# An antibody Fv against a cyanobacterial YlxR domain-containing protein

The surface this antibody covers on its target, a YlxR domain-containing protein from Cyanobacteriota, has several parts. A helix presents small hydrophobic side chains among charged ones and leads into a loop bearing an isoleucine. Nearby, short strands and their flanking residues offer backbone groups, aromatic rings and acidic side chains.

Target sequence: MSRLPQGYRRCIACRRLAHRQEFWRVIRLASTGAIALDQGEGRSAYLCPTVACFNQGRRKNRLGRALRSAIPDSVWVALEARLSVTICPSLSEGSDG

Starting Fv: VH: EVQLVQSGAEVKKPGESLKISCKGSGYSFTNYWIGWVRQMPGKGLEWMGIIHPGNSGTRYSPSFQGQVTISADKSITTAYLQWSSLKASDTAMYYCARLSTSGGSYAFALWGQGTLVTVSS VL: DIVMTQTPLSSPVTLGQPASISCRSSQSGGSRIDLYRSSWLQQRPGQPPRLLIYEGVFLASGVPDRFSGSGAGTDFTLKISRVEAEDVGVYYCMQYLKNTFTFGGGTKVEIK

Predicted structure:
Amino acid sequence: MSRLPQGYRRCIACRRLAHRQEFWRVIRLASTGAIALDQGEGRSAYLCPTVACFNQGRRKNRLGRALRSAIPDSVWVALEARLSVTICPSLSEGSDG
Amino acid sequence: EVQLVQSGAEVKKPGESLKISCKGSGYSFTNYWIGWVRQMPGKGLEWMGIIHPGNSGTRYSPSFQGQVTISADKSITTAYLQWSSLKASDTAMYYCARLSTSGGSYAFALWGQGTLVTVSS
Amino acid sequence: DIVMTQTPLSSPVTLGQPASISCRSSQSGGSRIDLYRSSWLQQRPGQPPRLLIYEGVFLASGVPDRFSGSGAGTDFTLKISRVEAEDVGVYYCMQYLKNTFTFGGGTKVEIK
Repeated sequence: MSRLPQGYRRCIACRRLAHRQEFWRVIRLASTGAIALDQGEGRSAYLCPTVACFNQGRRKNRLGRALRSAIPDSVWVALEARLSVTICPSLSEGSDG
Repeated sequence: EVQLVQSGAEVKKPGESLKISCKGSGYSFTNYWIGWVRQMPGKGLEWMGIIHPGNSGTRYSPSFQGQVTISADKSITTAYLQWSSLKASDTAMYYCARLSTSGGSYAFALWGQGTLVTVSS
Repeated sequence: DIVMTQTPLSSPVTLGQPASISCRSSQSGGSRIDLYRSSWLQQRPGQPPRLLIYEGVFLASGVPDRFSGSGAGTDFTLKISRVEAEDVGVYYCMQYLKNTFTFGGGTKVEIK
């Protein structure tokens, strides 16, 4: 019934369906219960790499509820750091400023 | 299996052109930035530039801007590093490396095996 | 220009003892976030670099938990709690800032 196509996941914030590679993956590691990003084995949640979905996931604690775990502040800061800087193409150098 | 496989070692003379390659396999090539890193003999690592094969967006280190051309051919999942006129000082090991995720992780998680380029008279 | 100053240049260590490597960036993108744009690489003799720590504190896949990363402001630290023979090699820090990737100069870890 809620079976997804192979490799597809839903964002926990906006419910967008896309290939897992389009999302941030947040993992409660099976081995330790610690929260990791992108790499590891365990219960996982997926989040669009956008300000809107970051804010939605944090404000409503959707990420913590999906993983059945508290999310350390360091994880939120790491995700925030991903949003605040973008690699700019050389052809369209963004304003430095 | 996810990997980056680079073209073989090159022996060149000053003034010659060269294009070396980095083929990505086992992942969605167009979704990840690929960078090039130089390591001169006995020296550390130097970032040269980075490309997003999906949109051809390219960024060079200031030290390498105008010195090399970085490109990609997504139809054969291959990135390239290219010189129009080699110098002896270009003698080095060259690595390609992929960022760890699509979407903002700024770490090189996957590395090619390296291509040794030797430029001598 | 962004400069990553890495100390020590060489770290001879007795097997089973800890090692600590420091890296300082000459620039900040914000003291709250600087750590999370840093990473650590290991290069064993004759091999390509290998990612150890990403976003300052997370272990890369297959990296043993005797490795850890930490930092405050623009100062970043890699620790090996008990050095093993396989840990011989050169360790590099890296930071992404102002659309550039900058490597530290490297620290050679060797067994004495």

Residues are numbered sequentially along each chain, not by an antibody convention. All structures and changes in binding described here are computational predictions, unconfirmed by experiment.

At the start, light-chain Y36, I33 and F58 lie against the target helix, while side chains from both chains surround target I87. The heavy-chain CDR-H3 loop reaches target Q21, W24 and D38. Each mutant is made from the best design so far, called the reference, and compared with it.

## Light-chain Y54R

Y54R, in the light-chain framework, is predicted to be harmless but no improvement, so the reference stands. Arginine keeps the tyrosine's hydrogen bond to the target L37 backbone and gives up its packing against L37 and Q39. It forms a salt bridge with target D38 but also approaches the positive R82, so gains and losses may cancel.

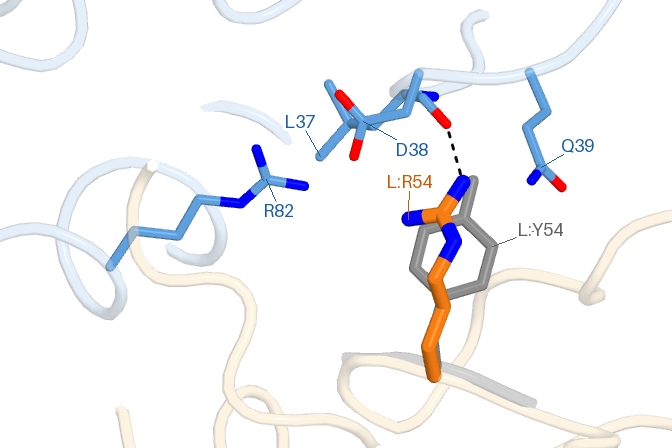
Light-chain Y54R, with the old side chain in gray, the new one in orange and target L37, D38, Q39 and R82 in blue. Only one of the repeated predictions is pictured each time, with dashes for its possible hydrogen bonds; the text goes by what most predictions agree on, which may be fewer bonds.

## Heavy-chain S28T

The CDR-H1 mutation S28T leaves predicted binding about the same and is not kept. Serine only grazes target Q21, whereas threonine hydrogen-bonds to it. Such a bond may do little more than replace one with water.

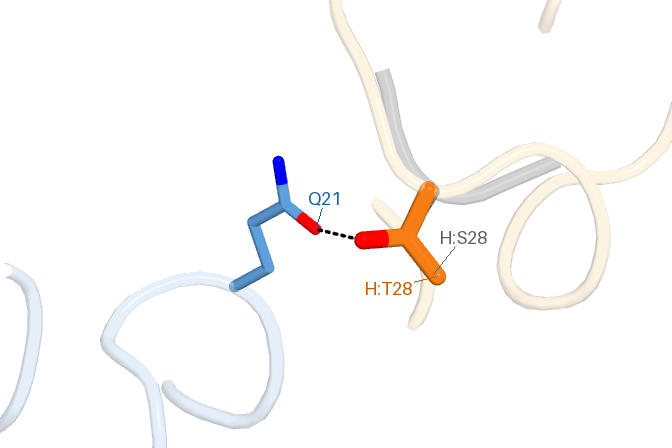
Heavy-chain S28T beside target Q21.

## Light-chain Y36I

Y36I in CDR-L1 is predicted to destabilize the complex severely and is rejected. The tyrosine lies across S74, V77 and A78 of the target helix, a stretch that the shorter, branched isoleucine may be unable to cover. The mutant cannot be placed reliably on the target, so its own contacts are unknown.

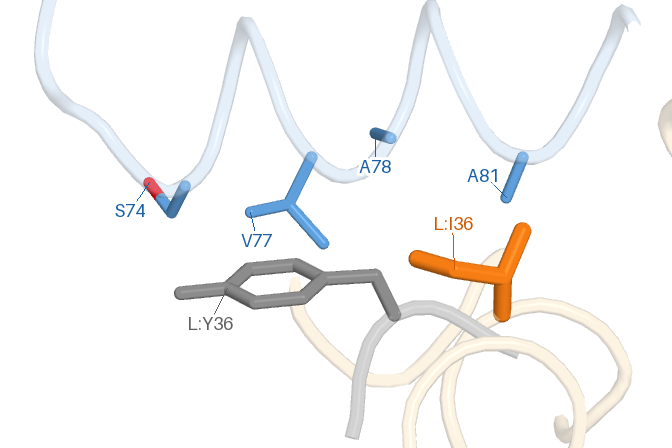
Light-chain Y36I with target S74, V77, A78 and A81.

## Light-chain R32S

With R32S, also in CDR-L1, the Fv is a far poorer predicted binder, and arginine stays. That arginine rests on target V77 and pairs with E80, although it also lies near the like charge of target R58. Serine would probably lose these contacts, but there is no dependable model of the mutant to establish the cause.

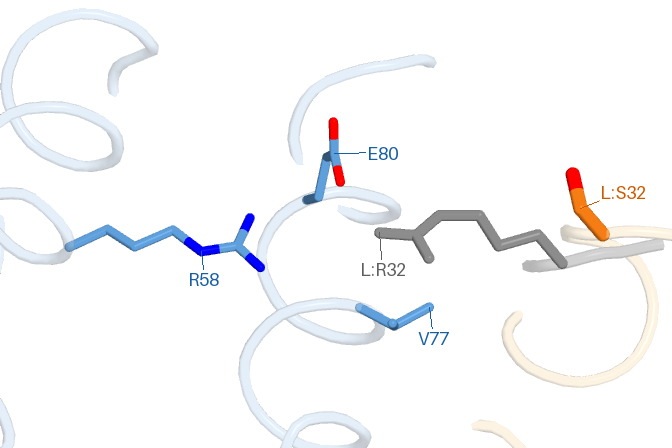
Light-chain R32S with target R58, V77 and E80.

## Heavy-chain G103L

G103L in CDR-H3 is predicted to be helpful, and this mutant becomes the reference. Glycine offers only a backbone hydrogen bond to target W24. Leucine preserves it and adds packing against target E22, F23, W24 and P49. Covering this largely nonpolar patch appears to outweigh losses elsewhere, including the bond from heavy-chain S102 to the target Q21 backbone.

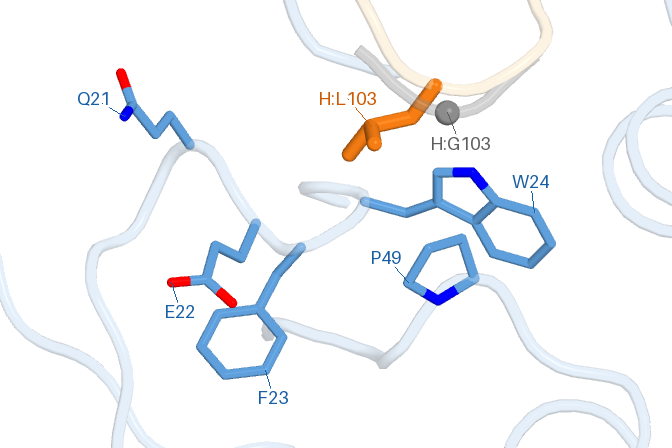
Heavy-chain G103L among target Q21, E22, F23, W24 and P49.

## Light-chain Y36F

The Y36F mutant is level with the reference by the score and does not replace it. Phenylalanine covers target S74, V77 and A78 just as tyrosine does. Taken with Y36I, this suggests that the flat ring matters and the hydroxyl is dispensable.

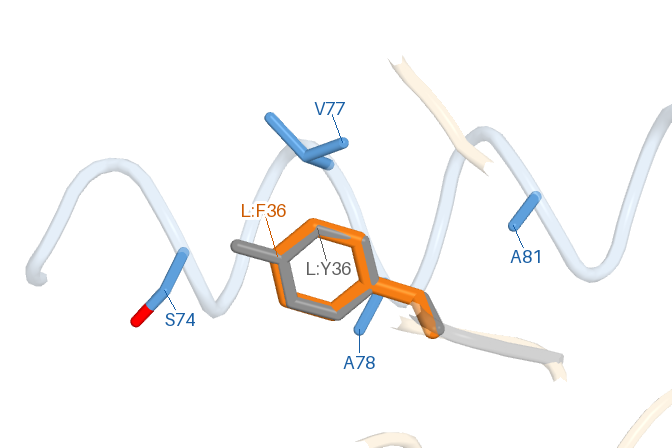
Light-chain Y36F with target S74, V77, A78 and A81.

## Heavy-chain S100Y

S100Y in CDR-H3 is predicted to stabilize the complex and joins G103L in the reference. Serine scarcely reaches target Q39. Tyrosine lies against D38 and Q39 and hydrogen-bonds to the target L37 backbone, so its greater reach probably turns a marginal position into a useful one.

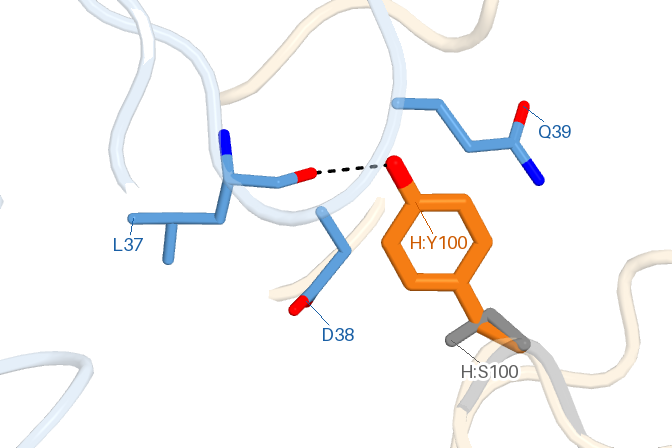
Heavy-chain S100Y beside target L37, D38 and Q39.

## Light-chain Y96W

In CDR-L3, Y96W makes no clear difference to predicted binding, and tyrosine is retained. Tryptophan still contacts target V85 and I87, but packs against T86 in place of bonding to its backbone. Heavy-chain Y106 meanwhile gains a hydrogen bond to the target I87 backbone, which may help even the exchange.

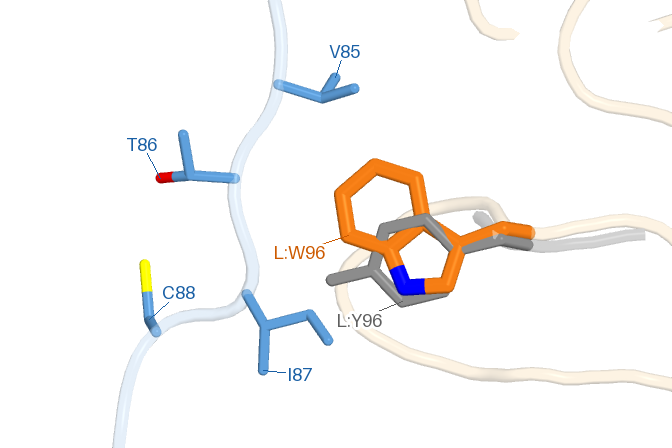
Light-chain Y96W with target V85, T86, I87 and C88.

## Light-chain F58N

The CDR-L2 mutant F58N is expected to be a much weaker binder and is set aside. Phenylalanine spans target L37, V75 and A78, a hydrophobic patch between strand and helix. The smaller, polar asparagine makes no lasting contact, which probably leaves the patch uncovered. Heavy-chain Y100 also loses its hold on target L37 and Q39.

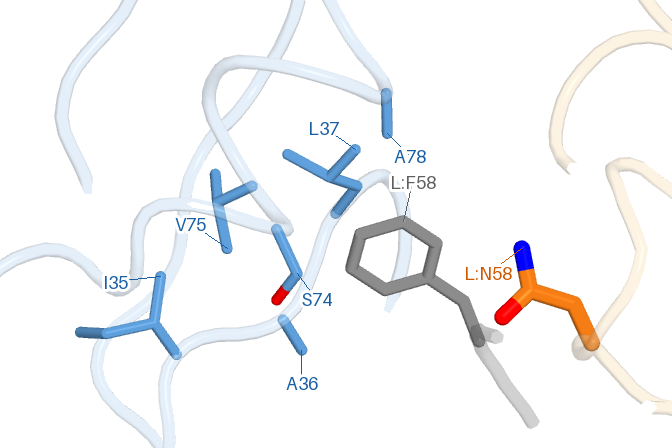
Light-chain F58N with target I35, A36, L37, S74, V75 and A78.

## Heavy-chain T58N/light-chain R32E

Heavy-chain T58N/light-chain R32E is predicted to be neutral, leaving the reference unchanged. Glutamate loses the arginine's salt bridge to target E80 and only brushes V77. The asparagine, in CDR-H2, gains a backbone-to-backbone hydrogen bond with target S90, although threonine makes this too in the starting design.

T58N may offset a loss, but neither mutation is tested alone. The salt bridge is evidently dispensable in this setting, so charge alone does not readily explain the R32S result.

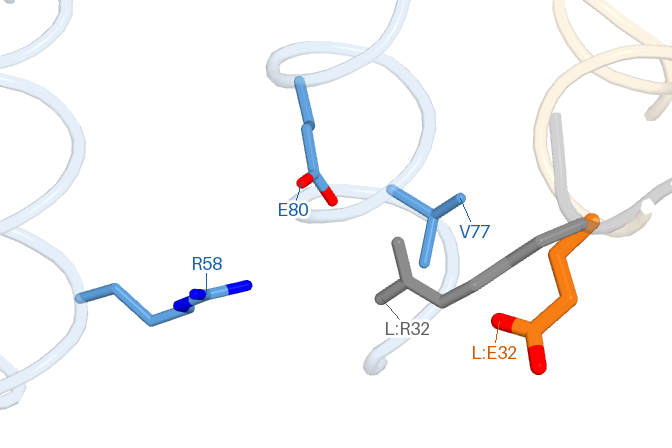
Light-chain R32E with target R58, V77 and E80.

## Heavy-chain G57D/S105I

G57D/S105I is far inferior by the score and is dropped. In CDR-H2, aspartate just reaches target P89, where glycine has no steady contact. In CDR-H3, isoleucine presses on target R82, which serine only skims. The Fv shifts, separating heavy-chain I50 from target I87 and heavy-chain Y100 from target L37 and Q39. These losses may outweigh the contacts gained, though neither mutation can be singled out.

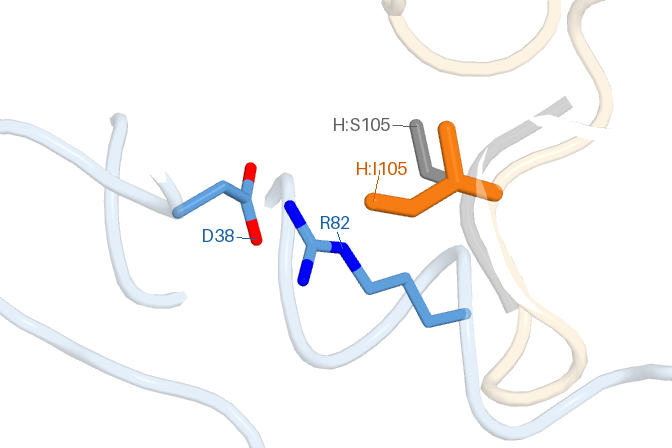
Heavy-chain S105I beside target D38 and R82.

## Heavy-chain T58R/light-chain E55A

Heavy-chain T58R/light-chain E55A is predicted to be very harmful and is not adopted. In the reference, the threonine has no persistent target contact, while the CDR-L2 glutamate pairs with target R82 despite the nearby negative D38. Losing that salt bridge is a plausible cause, but the mutant's placement is uncertain and the new arginine could also contribute.

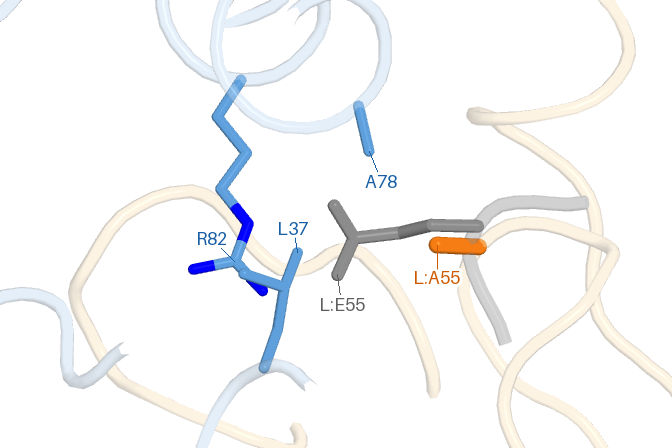
Light-chain E55A with target L37, A78 and R82.

## Heavy-chain L103I

L103I yields a much poorer predicted binder, so leucine remains. Isoleucine still touches target F23, W24 and P49, but loses the E22 contact and the backbone hydrogen bond to W24. Heavy-chain Y100 also loses its bond to target L37. Branching next to the backbone may disturb a loop conformation that both glycine and leucine allow.

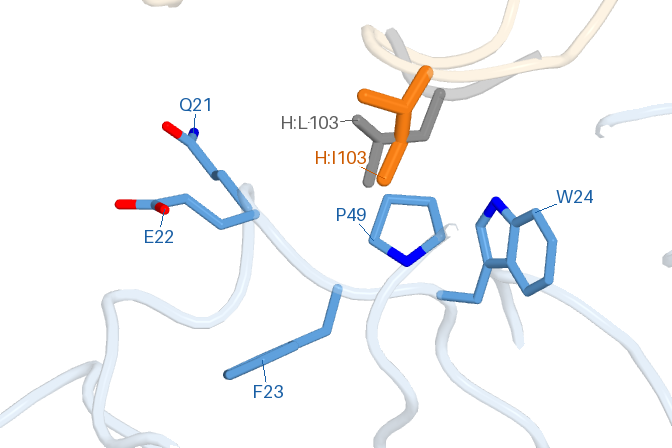
Heavy-chain L103I among target Q21, E22, F23, W24 and P49.

## Light-chain Y36L/F58A

Y36L/F58A is predicted to destabilize the complex greatly and is discarded. It removes the ring covering target S74, V77 and A78 along with the ring covering L37, V75 and A78. No trustworthy bound arrangement emerges. The result agrees with Y36I and F58N, but does not show whether leucine alone would be tolerated.

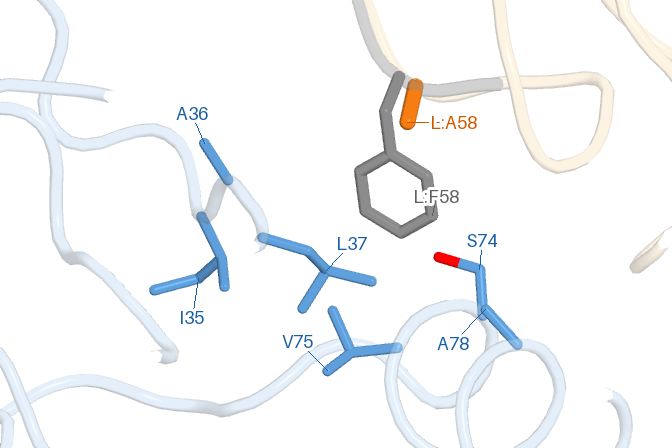
Light-chain F58A, laid onto the earlier design's pose, with target I35, A36, L37, S74, V75 and A78.

## Light-chain N99Q

N99Q in CDR-L3 is expected to bind about as well as the reference, which stays in place. Both amides rest against target C88, but only asparagine hydrogen-bonds to its backbone. Either that bond is worth little, or new packing compensates: heavy-chain W33 meets target P89, and heavy-chain T101 meets target D38.

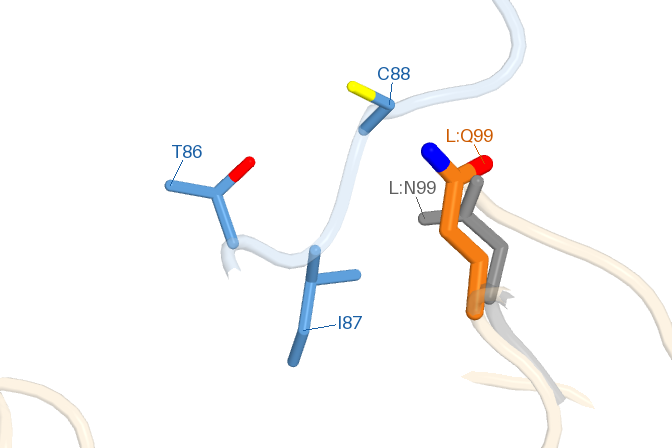
Light-chain N99Q beside target T86, I87 and C88.

## Heavy-chain Y100W

Y100W is predicted to be harmless, with no advantage to carry forward. Tryptophan reproduces the tyrosine's bond to the target L37 backbone and its packing against D38 and Q39, and adds a backbone hydrogen bond to Q39. Either large aromatic residue with a hydrogen-bond donor seems to suit this site.

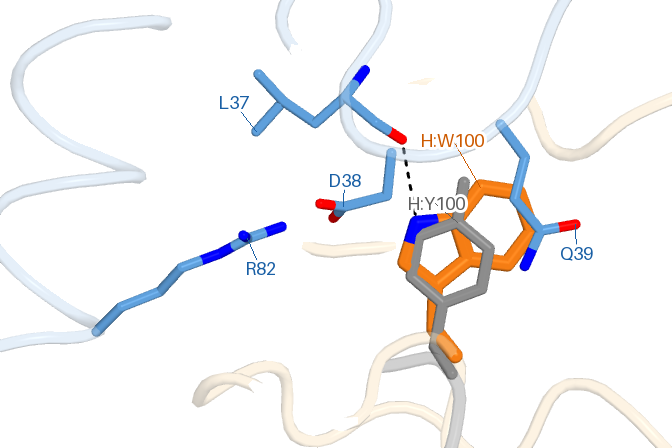
Heavy-chain Y100W with target L37, D38, Q39 and R82.

## Heavy-chain T101R

A far weaker binder is expected from T101R in CDR-H3, and the mutation is rejected. Threonine makes only glancing contact with target D38 and R82. Arginine forms a salt bridge with D38 and bonds to the target F23 backbone, but brings its charge close to R82. Repulsion and bulk may both count against it, as heavy-chain Y106 loses packing on target I87 and light-chain N99 releases target C88.

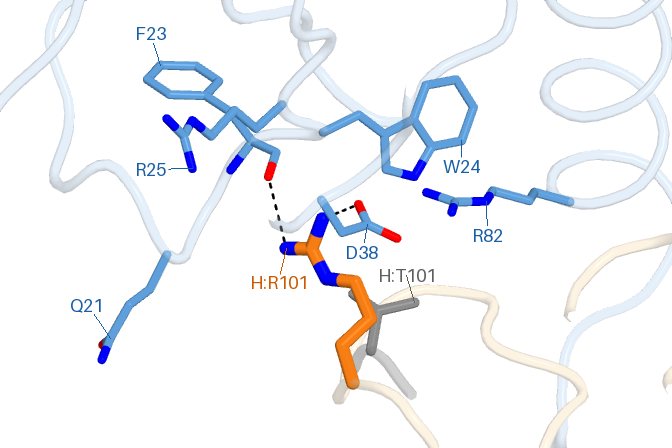
Heavy-chain T101R with target Q21, F23, W24, R25, D38 and R82.

## Heavy-chain N31R/T101S

N31R/T101S is superior by the score and becomes the reference. In CDR-H1, asparagine hardly meets target Q21, whereas arginine lies along it, bonds to its backbone and forms a salt bridge with target E22. Serine turns the threonine's slight contact with target D38 into a hydrogen bond. Either mutation or both could account for the gain.

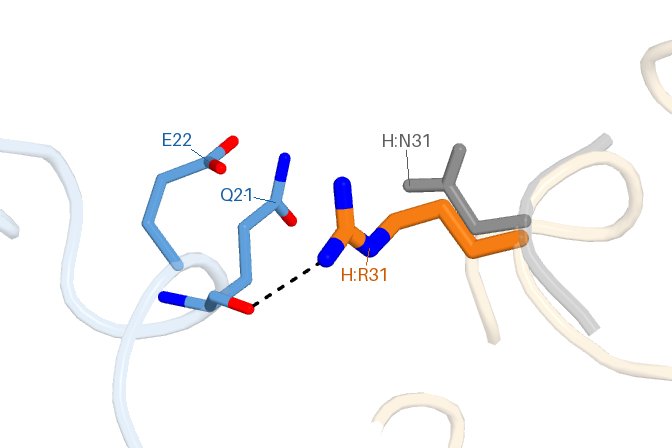
Heavy-chain N31R beside target Q21 and E22.

## Heavy-chain N31R/S100Y/T101S/G103L

The best design overall carries heavy-chain N31R/S100Y/T101S/G103L with the light chain unchanged. It is a far better predicted binder than the starting Fv, and its interface is modelled with confidence.

Final Fv: VH: EVQLVQSGAEVKKPGESLKISCKGSGYSFTRYWIGWVRQMPGKGLEWMGIIHPGNSGTRYSPSFQGQVTISADKSITTAYLQWSSLKASDTAMYYCARLYSSLGSYAFALWGQGTLVTVSS VL: DIVMTQTPLSSPVTLGQPASISCRSSQSGGSRIDLYRSSWLQQRPGQPPRLLIYEGVFLASGVPDRFSGSGAGTDFTLKISRVEAEDVGVYYCMQYLKNTFTFGGGTKVEIK

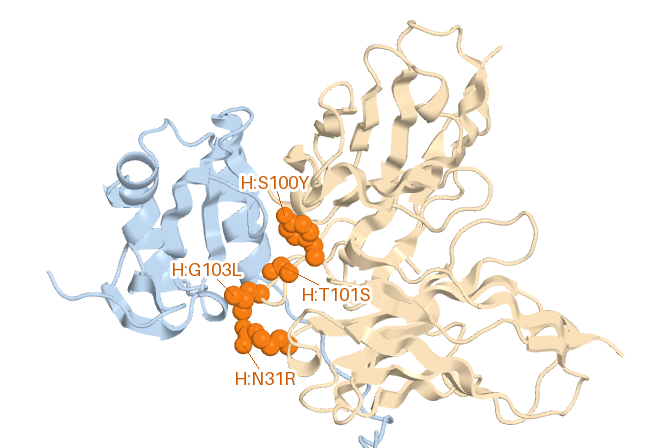
The whole final complex, with the target in pale blue, the Fv in pale orange and the side chains that differ from the start as orange spheres.

## What this target wants from a binder

Over the hydrophobic helix face and neighboring target L37, the predictions favor aromatic rings: tyrosine or phenylalanine at light-chain 36 and phenylalanine at light-chain 58. Target I87 stays enclosed by heavy-chain W33, I50 and Y106 and light-chain Y96 and F101. Of these, only light-chain 96 is varied, and it also accepts tryptophan.

In the heavy chain, the predictions favor leucine at 103, which packs while preserving the backbone bond to target W24, and tyrosine or tryptophan at 100, which reaches the target L37 backbone. Arginine at 31 and serine at 101 are favored as a pair, facing target E22 and D38.

Charge needs care where target D38 and R82 lie together, because a partner for one can repel the other. The predictions argue against arginine at heavy-chain 101 and, less certainly, for keeping light-chain E55. They also disfavor isoleucine at heavy-chain 103, serine at light-chain 32, the heavy-chain pair G57D/S105I and the removal of the rings that cover the helix.